# Design review: a nanobody against a RusA family endodeoxyribonuclease

The target is a RusA family crossover junction endodeoxyribonuclease from Bacillota, and the binder is a nanobody. Residues are numbered sequentially along each chain as shown.

Target sequence: MIVTFIIEGEPHGKGRHRTTRTGHTYTPPKTVAYESKVKACYMERTIGEALQGPLKATIEAYYTIPKSRSKKVKEEMRKNLVRPTKKPDADNVSKSVLDALNGVAYKDDSSVVELIVNKYWADEGFVKVTLEEIY

Starting binder, the first running best: QVQLAETGGGLVQPGGARTLSCAASESISNSLLMGWYRQAPGKPRELVAEISRGGATKYGDSLKGRFTISRDNAANTVNLQMNNLAPEDTALYYCNAIFLLRGSLGMYWGQGTQVTVSS

Predicted structure:
Amino acid sequence: MIVTFIIEGEPHGKGRHRTTRTGHTYTPPKTVAYESKVKACYMERTIGEALQGPLKATIEAYYTIPKSRSKKVKEEMRKNLVRPTKKPDADNVSKSVLDALNGVAYKDDSSVVELIVNKYWADEGFVKVTLEEIY
Amino acid sequence: QVQLAETGGGLVQPGGARTLSCAASESISNSLLMGWYRQAPGKPRELVAEISRGGATKYGDSLKGRFTISRDNAANTVNLQMNNLAPEDTALYYCNAIFLLRGSLGMYWGQGTQVTVSS
Repeated sequence: MIVTFIIEGEPHGKGRHRTTRTGHTYTPPKTVAYESKVKACYMERTIGEALQGPLKATIEAYYTIPKSRSKKVKEEMRKNLVRPTKKPDADNVSKSVLDALNGVAYKDDSSVVELIVNKYWADEGFVKVTLEEIY
Repeated sequence: QVQLAETGGGLVQPGGARTLSCAASESISNSLLMGWYRQAPGKPRELVAEISRGGATKYGDSLKGRFTISRDNAANTVNLQMNNLAPEDTALYYCNAIFLLRGSLGMYWGQGTQVTVSS
């Protein structure tokens, strides 16, 4: 089985757990909100059973082209002649997406045995996710 | 809502060529990505080709340079030129697009067009 979906909005990485002054640990609100969005985007595309491992995951992160760039530079970015080297990093984006899908798309992301993460520019930021069952 | 309509499918002999066309109900200038997927009987849907708004292309791993995707903004279509077709290219070919409309992103699929390569 193969599932392809998009997550609208700028790519987000997984934030580190934070500790309050009273010693409680929590996940930052931006991380919680993004993970909820990832789950919702997946569920909107799939009403069937969870994927069975082993899995291949391909994550394509599209970063918004800055509006302040010249027309010529924007054209180069749209053509993939240059690629984003900005945060969030590729590994952090993949962690936020895969962690959000635990218990939803699969039981545990340990089922993902192949992972490809690419960073691209686009006129509007989003993340495209493909999950594929492999043997 | 965006409607995608595929044309150009049909029966073709091995070694033949075909051009598939995808017409969109919205201006493709509002698309971030458009592409073609295919699904052979009993197989999962796989990427064939994808083209960004700026013309950057991506192809599926097994196509060996036989297929070319292009945008035609004047015709408002995305086209797939397929050369040297073989029986393994027999599939239902789907147009796919990601559009930004009124600040909201959506992913859309066409109904598909059948390409059948027979000896």

All structures and outcomes here are computed, not measured: the effect of each substitution is inferred from how a structure prediction model scores the interface, so whether any of these designs really binds is unknown.

## Step 1: L32F + L33I + L105I

It is the L32F + L33I + L105I variant whose binding to the target is assessed here, and that binding is predicted to be much weaker than that of the running best, which stays as it was. L32 and L33 sit in CDR1 and L105 in CDR3, and all three lean on the target's F126. L32 also touches the target's E124, L33 its Y62 and L105 its E8.

In the variant, F32 keeps both of its neighbors, but I33 loses F126 and holds only Y62. I105 rests on the target's I6 and F126, and its backbone hydrogen-bonds to E8. Binder S104 gains a hydrogen bond to E8, while binder R53 loses its packing against D123. These modest shifts don't account for so large a predicted drop, and the three substitutions can't be separated.

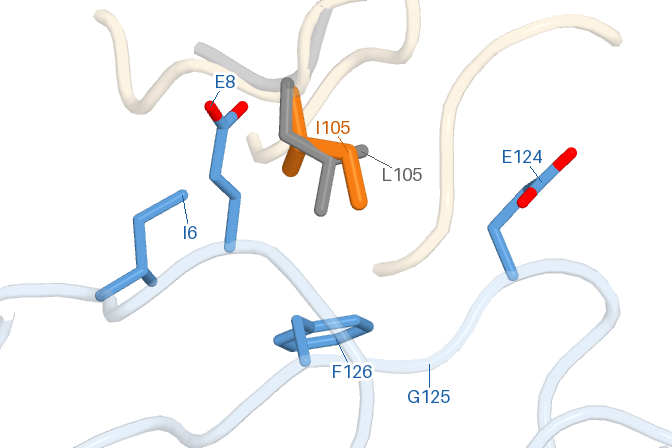
Binder L105I, with the old side chain in gray, the new one in orange and the target's I6, E8, E124, G125 and F126 in blue. Here and below, any dashes link polar atoms that lie close in one sampled model; the text counts only contacts that most of the models share.

## Step 2: L33R + S52R + G106S

With L33R + S52R + G106S in place, the binder appears, in the model, to underperform the running best by a wide margin, and the running best is kept. In that design, L33 packs against the target's Y62 and F126, S52 in CDR2 hydrogen-bonds to the backbone of the target's R78, and G106 in CDR3 only grazes the target's I6.

The model doesn't settle on a placement for the variant, so no new contacts can be read from it. One likely contributor is charge: S52R puts a positive side chain where the neighbor is the target's own R78. How the blame divides among the three substitutions is unknown.

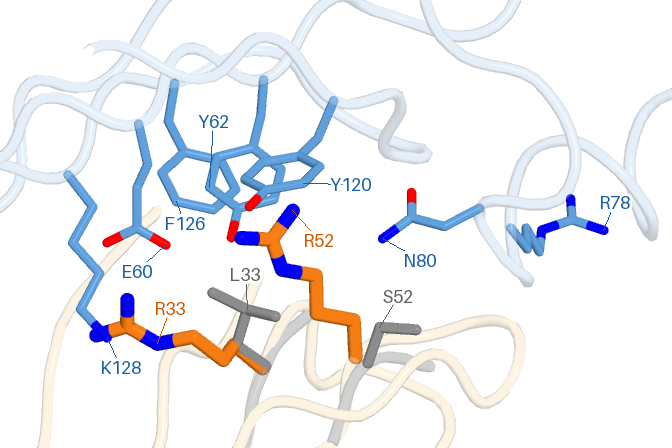
Binder L33R and S52R, with the variant laid onto the earlier design's pose, near the target's E60, Y62, R78, N80, Y120, F126 and K128.

## Step 3: G54R

By the model's reckoning, the G54R variant is a much weaker binder than the running best, which is retained. G54 is in CDR2, where it makes only slight contact with the target's R78 and K79.

The variant has no reliable predicted pose. Arginine is a poor match for this spot on charge alone, since it brings a third positive group towards R78 and K79. It is also far larger than glycine, and this step can't tell the two effects apart.

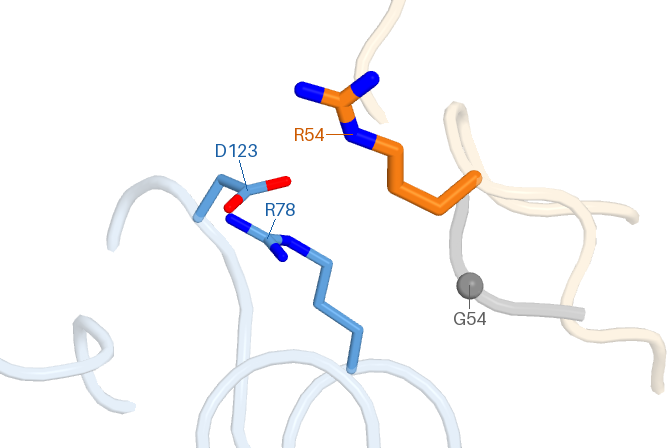
Binder G54R beside the target's R78 and D123.

## Step 4: G54L

With G54L in place, binding to the target is predicted to be much weaker than for the running best, which again stands. The position is the same CDR2 glycine, lightly touching the target's R78 and K79, but the new side chain carries no charge.

Once more the model finds no dependable pose. Because leucine fares as badly as arginine, charge can't be the whole explanation. The property the two share is bulk, so the likelier inference is that this position tolerates little beyond glycine.

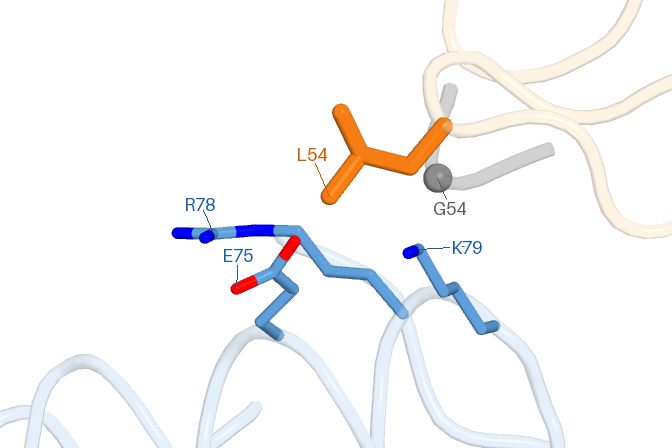
Binder G54L beside the target's E75, R78 and K79.

## Step 5: L100I

It is the L100I variant whose binding to the target is assessed here, and that binding is predicted to be on par with that of the running best. With no gain, the substitution is not carried forward. L100 is in CDR3 and packs against the target's E124.

I100 packs against the same residue. Leucine and isoleucine are equal in size and equally greasy, which probably explains why the exchange makes no clear difference.

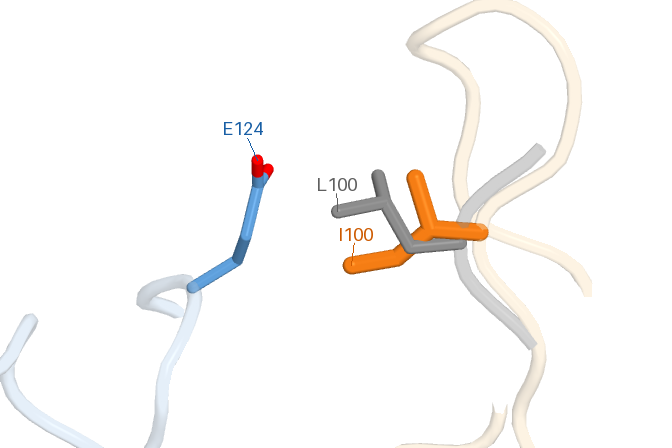
Binder L100I against the target's E124.

## Step 6: R53Y

With R53Y in place, the binder appears, by prediction, to underperform the running best, and the substitution is dropped. R53, in CDR2, forms a salt bridge with the target's D123 and packs against it, although it also lies close to the like-charged R78 of the target.

Y53 packs on R78 instead and no longer engages D123. Tyrosine has no charge to offer an aspartate, so the lost salt bridge is the probable cause. Escaping the repulsion from R78 doesn't seem to make up for it.

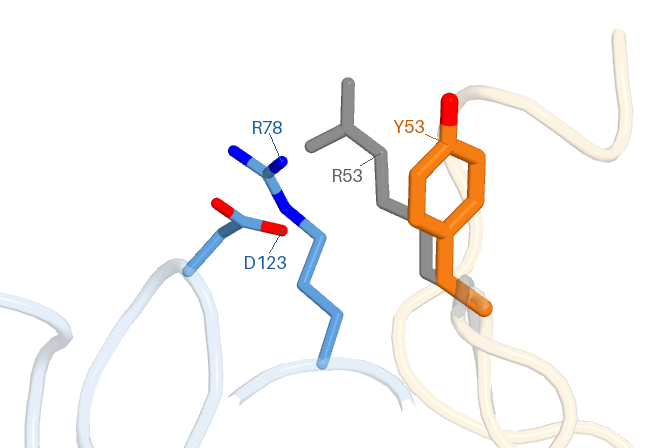
Binder R53Y between the target's R78 and D123.

## Step 7: S52N

By the model's reckoning, the S52N variant is a stronger binder than the running best, so N52 is carried forward. S52 sits in CDR2 and its side chain hydrogen-bonds to the backbone of the target's R78.

N52 makes the same kind of bond to the same place. Elsewhere, binder L33 loses its packing on the target's Y62 and F126, and binder R53 is no longer listed close to R78. Asparagine is a slightly larger polar residue and may suit this exposed backbone better, but the contacts don't show where the gain comes from.

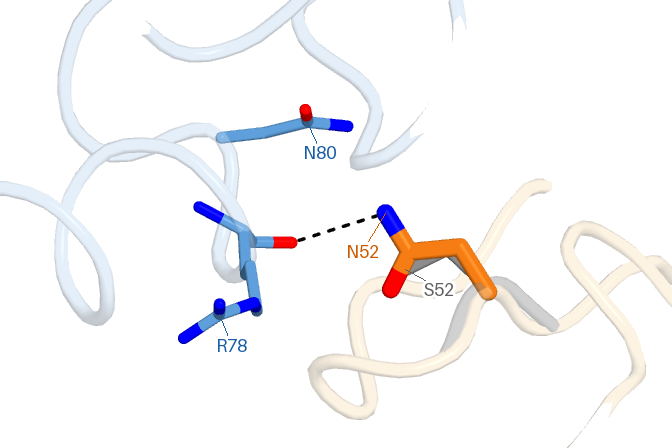
Binder S52N at the target's R78 and N80.

## Step 8: L32W + L33V + G106V

With L32W + L33V + G106V in place, binding to the target is predicted to be much weaker than for the running best, and none of the three is kept. In the running best, CDR1 residue L32 packs on the target's E124 and F126, its neighbor L33 now makes only light contact with Y62 and K128, and G106 in CDR3 just reaches I6.

The variant's pose is too uncertain to interpret. The substitutions keep the surface greasy but change its shape at three points, with tryptophan much larger than leucine and valine smaller. A disturbed fit is a reasonable inference, though no single substitution can be held responsible.

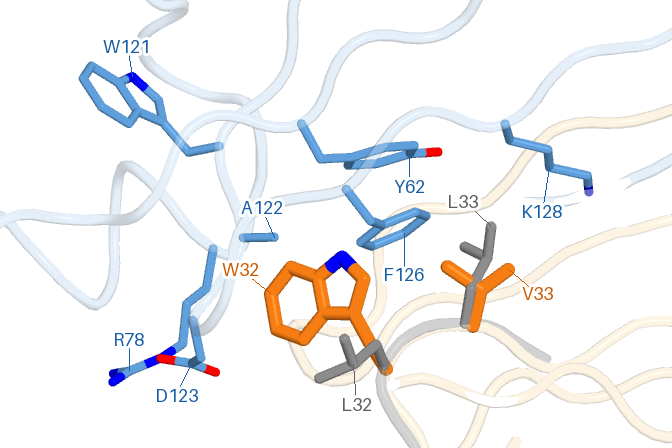
Binder L32W and L33V near the target's Y62, R78, W121, A122, D123, F126 and K128.

## Step 9: L32M + S104L + L105Y

It is the L32M + S104L + L105Y variant whose binding to the target is assessed here, and that binding is predicted to be much weaker than that of the running best, which is unchanged. L32 packs on the target's E124 and F126. In CDR3, S104 lightly touches the target's E8, and L105 packs on E8 and F126.

The model gives no trustworthy pose for the variant. L32M is a mild exchange, whereas L105Y puts a bulky aromatic ring in place of a smaller side chain and S104L puts a greasy one beside an acid. Either could be at fault, but the step doesn't isolate them.

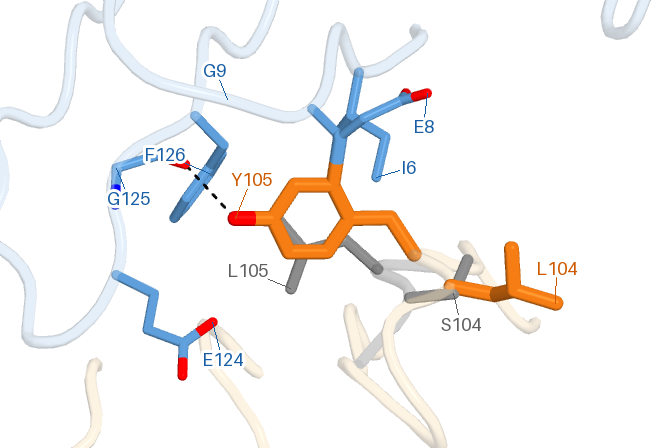
Binder S104L and L105Y near the target's I6, E8, G9, E124, G125 and F126.

## Step 10: L105V

With L105V in place, the binder appears, in the model, to outbind the running best, and V105 joins N52 in the design carried forward. L105 is the CDR3 residue that packs on the target's E8 and F126.

V105 keeps F126 and packs on E124 rather than E8. Around it, binder S104 gains a hydrogen bond to E8, framework residue P44 gains packing on the target's M1, and binder R53 is again close to R78. Valine is smaller than leucine, and the inference is that the slimmer side chain lets this loop sit better against the target.

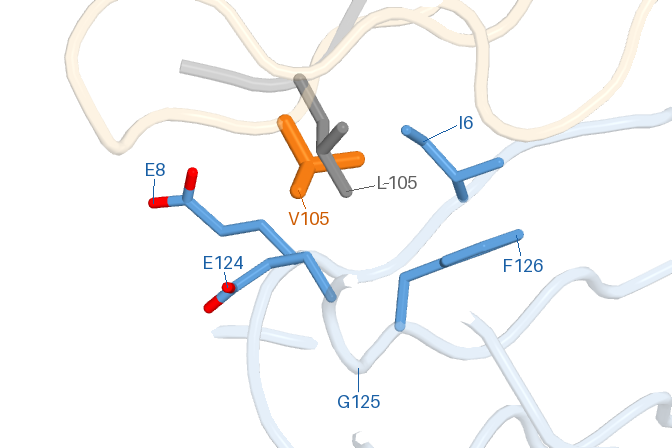
Binder L105V near the target's I6, E8, E124, G125 and F126.

## Step 11: L100Y + S104L + G106Q

By the model's reckoning, the L100Y + S104L + G106Q variant is a much weaker binder than the running best, and all three CDR3 substitutions are discarded. Beforehand, L100 packs on the target's E124, S104 hydrogen-bonds to E8, and G106 makes slight contact with I6.

Y100 still packs on E124 and Q106 still only grazes I6, but L104 has no stable partner on the target. Binder M107 also loses its packing on the target's F5. The clearest mismatch is S104L, a side chain that can't hydrogen-bond placed next to the acidic E8, although the other two may share in the loss.

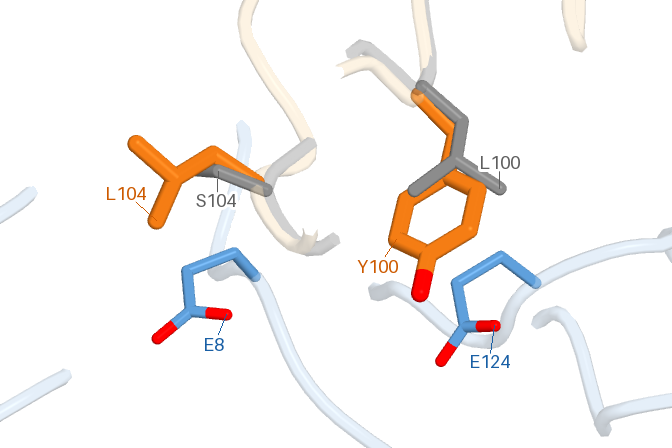
Binder L100Y and S104L near the target's E8 and E124.

## Step 12: E50R + I98W + L100Y

With E50R + I98W + L100Y in place, binding to the target is predicted to be much weaker than for the running best, which stays. E50, in CDR2, forms a salt bridge with the target's K128 despite the like-charged E60 nearby. In CDR3, I98 packs on the target's I6 and F126, and L100 on E124.

The predicted pose itself changes. R50 now hydrogen-bonds to the backbone of the target's I47 and G48, W98 packs on M43, and Y100 on S36 and A40. E50R reverses the charge that pairs with K128, which may help push the binder off its site, but the three changes came together.

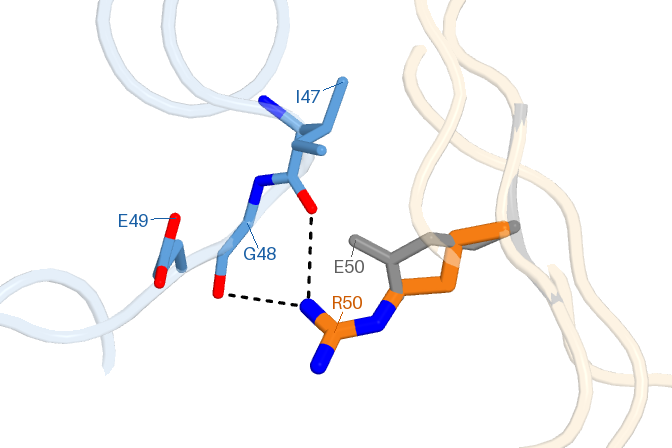
Binder E50R near the target's I47, G48 and E49, with the old binder laid onto the new pose.

## Step 13: A56E + K58R + M107T

It is the A56E + K58R + M107T variant whose binding to the target is assessed here, and that binding is predicted to be much weaker than that of the running best, so nothing is carried forward. In CDR2, A56 packs on the target's K79 and N80, and K58 forms a salt bridge with E60. In CDR3, M107 packs on T4, F5 and I6.

No pose emerges with confidence. K58R keeps its positive charge, and A56E would place an acid near a lysine, so charge offers no obvious objection to either. M107T swaps a long greasy side chain for a short polar one over a largely greasy strand, which makes it a plausible suspect, not a proven one.

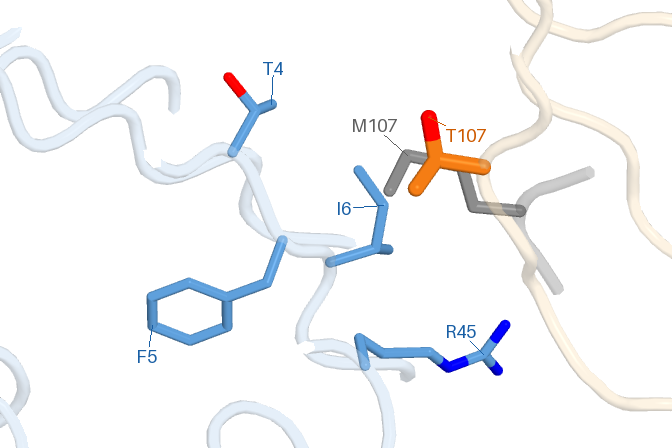
Binder M107T near the target's T4, F5, I6 and R45.

## Step 14: S104R

With S104R in place, the binder appears, by prediction, to match the running best, and S104 is kept. In the running best, this CDR3 serine hydrogen-bonds to the target's E8.

R104 shows no steady contact with the target, so the hydrogen bond is gone without a clear penalty. Arginine's positive charge suits the surroundings of an acid, which may offset the loss, though the contacts alone don't demonstrate it.

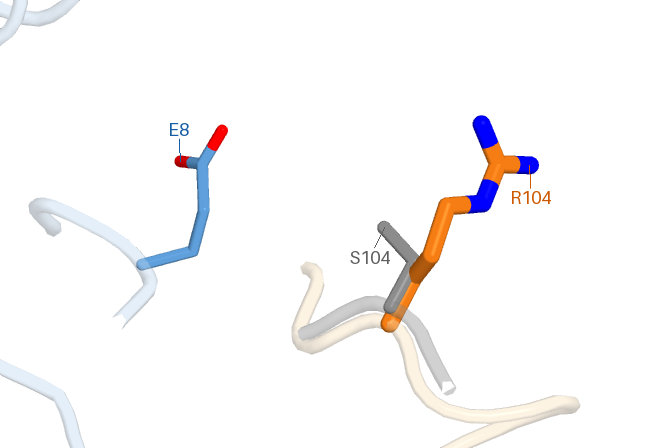
Binder S104R near the target's E8.

## Step 15: L100Y + S104R + G106R

By the model's reckoning, the L100Y + S104R + G106R variant is a stronger binder than the running best, and all three CDR3 substitutions are carried forward. They replace a leucine packed on the target's E124, a serine hydrogen-bonded to E8 and a glycine lightly touching I6.

Y100 packs on E124 as L100 did, and R106 still does little more than brush I6. R104 now forms a salt bridge with E8 and packs on it, and binder V105 gains packing on E8 too. The opposite charges of R104 and E8 offer a sensible reason for the gain. Still, S104R alone gave no clear advantage, so the improvement depends on L100Y, G106R or the combination.

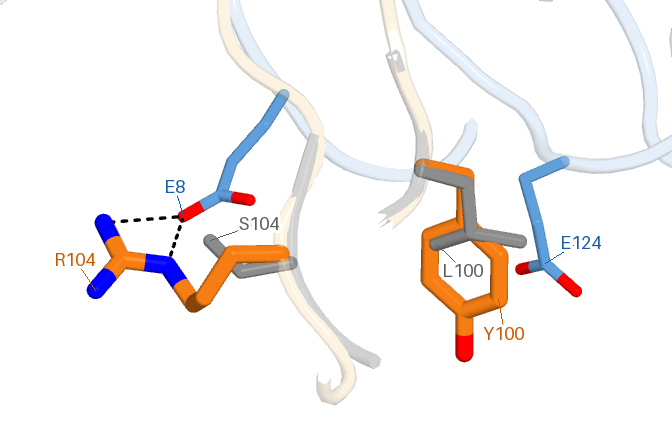
Binder L100Y and S104R near the target's E8 and E124.

## Step 16: V105L

With V105L in place, binding to the target is predicted to be weaker than for the running best, and V105 is retained. This returns the CDR3 position to its original leucine, now within the improved design.

L105 makes the same listed contacts as V105: a hydrogen bond from its backbone to the target's E8, and packing on E8 and F126. Away from the site, binder L32 loses packing on the target's D123, and binder R45 comes close to the like-charged R45 of the target. Valine's smaller size again looks like the better fit, in line with the earlier exchange in the opposite direction.

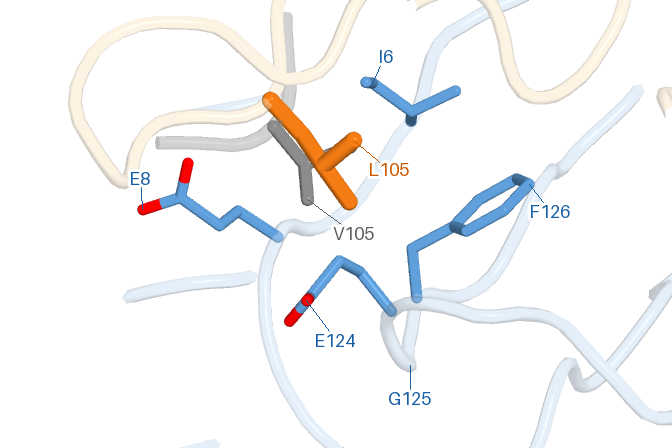
Binder V105L near the target's I6, E8, E124, G125 and F126.

## Step 17: R104K

It is the R104K variant whose binding to the target is assessed here, and that binding is predicted to be on par with that of the running best, so R104 stays. R104 is the CDR3 residue that packs on the target's E8 and forms a salt bridge with it.

K104 makes only glancing contact with E8. Both side chains are positively charged, and keeping that charge near the acid may be enough to hold the prediction level.

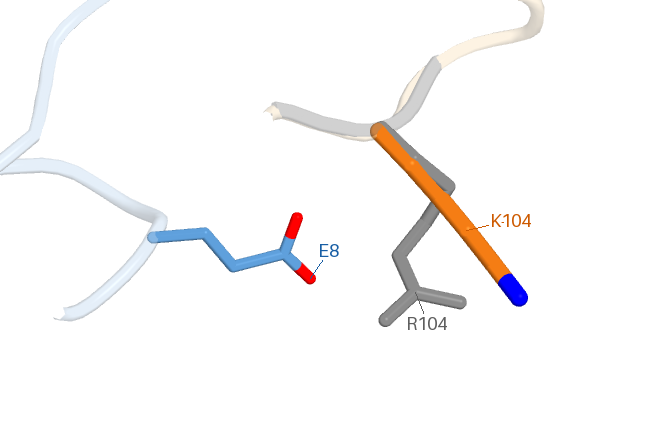
Binder R104K near the target's E8.

## The final design

The overall best is the design from step 15. It carries S52N, L100Y, S104R, L105V and G106R, and is predicted to bind far more strongly than the starting nanobody, with a confidently modelled interface.

Final binder: QVQLAETGGGLVQPGGARTLSCAASESISNSLLMGWYRQAPGKPRELVAEINRGGATKYGDSLKGRFTISRDNAANTVNLQMNNLAPEDTALYYCNAIFYLRGRVRMYWGQGTQVTVSS

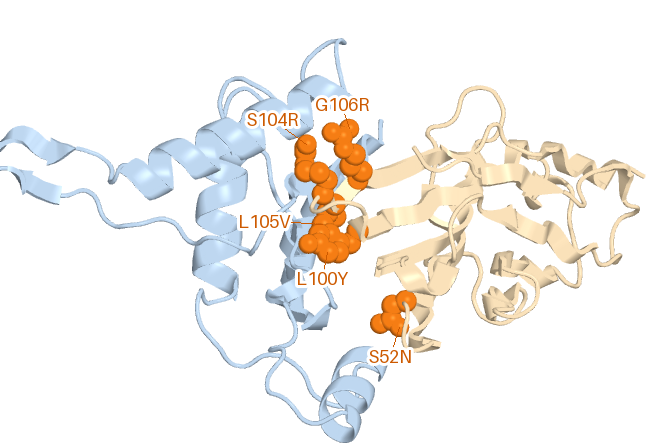
The whole final complex, with the target in pale blue, the binder in pale orange and the side chains that differ from the start as orange spheres.

## What this target wants from a binder

The predictions favor a greasy center ringed by matched charges. Binder L32, I98, V105 and M107 cover the target's F126 and the strand around F5 and I6. Every variant that altered L32, L33, I98 or M107 fared much worse, but always alongside other substitutions, so keeping these residues is a cautious choice, not a proven need. Position 105 is better supported: valine beats leucine in both directions, which favors a small greasy side chain there.

Around that center, charge should be matched. R53 is best kept to pair with the target's D123, since tyrosine alone weakens the prediction. E50 pairs with K128 and K58 with E60, and both pairings look worth preserving, though neither was tested alone. Near the target's E8, position 104 accepts serine, arginine or lysine. Leucine there appeared only in much weaker combinations and is best avoided.

Position 52 favors asparagine, which reaches the backbone of R78. Position 54 should remain glycine, as both larger residues tried there alone were much worse. Position 100 tolerates leucine or isoleucine against E124, while tyrosine's value depends on its companions: it appears in one improved combination and two much weaker ones. Arginine at 106 belongs to that same improved combination, so its own contribution remains open.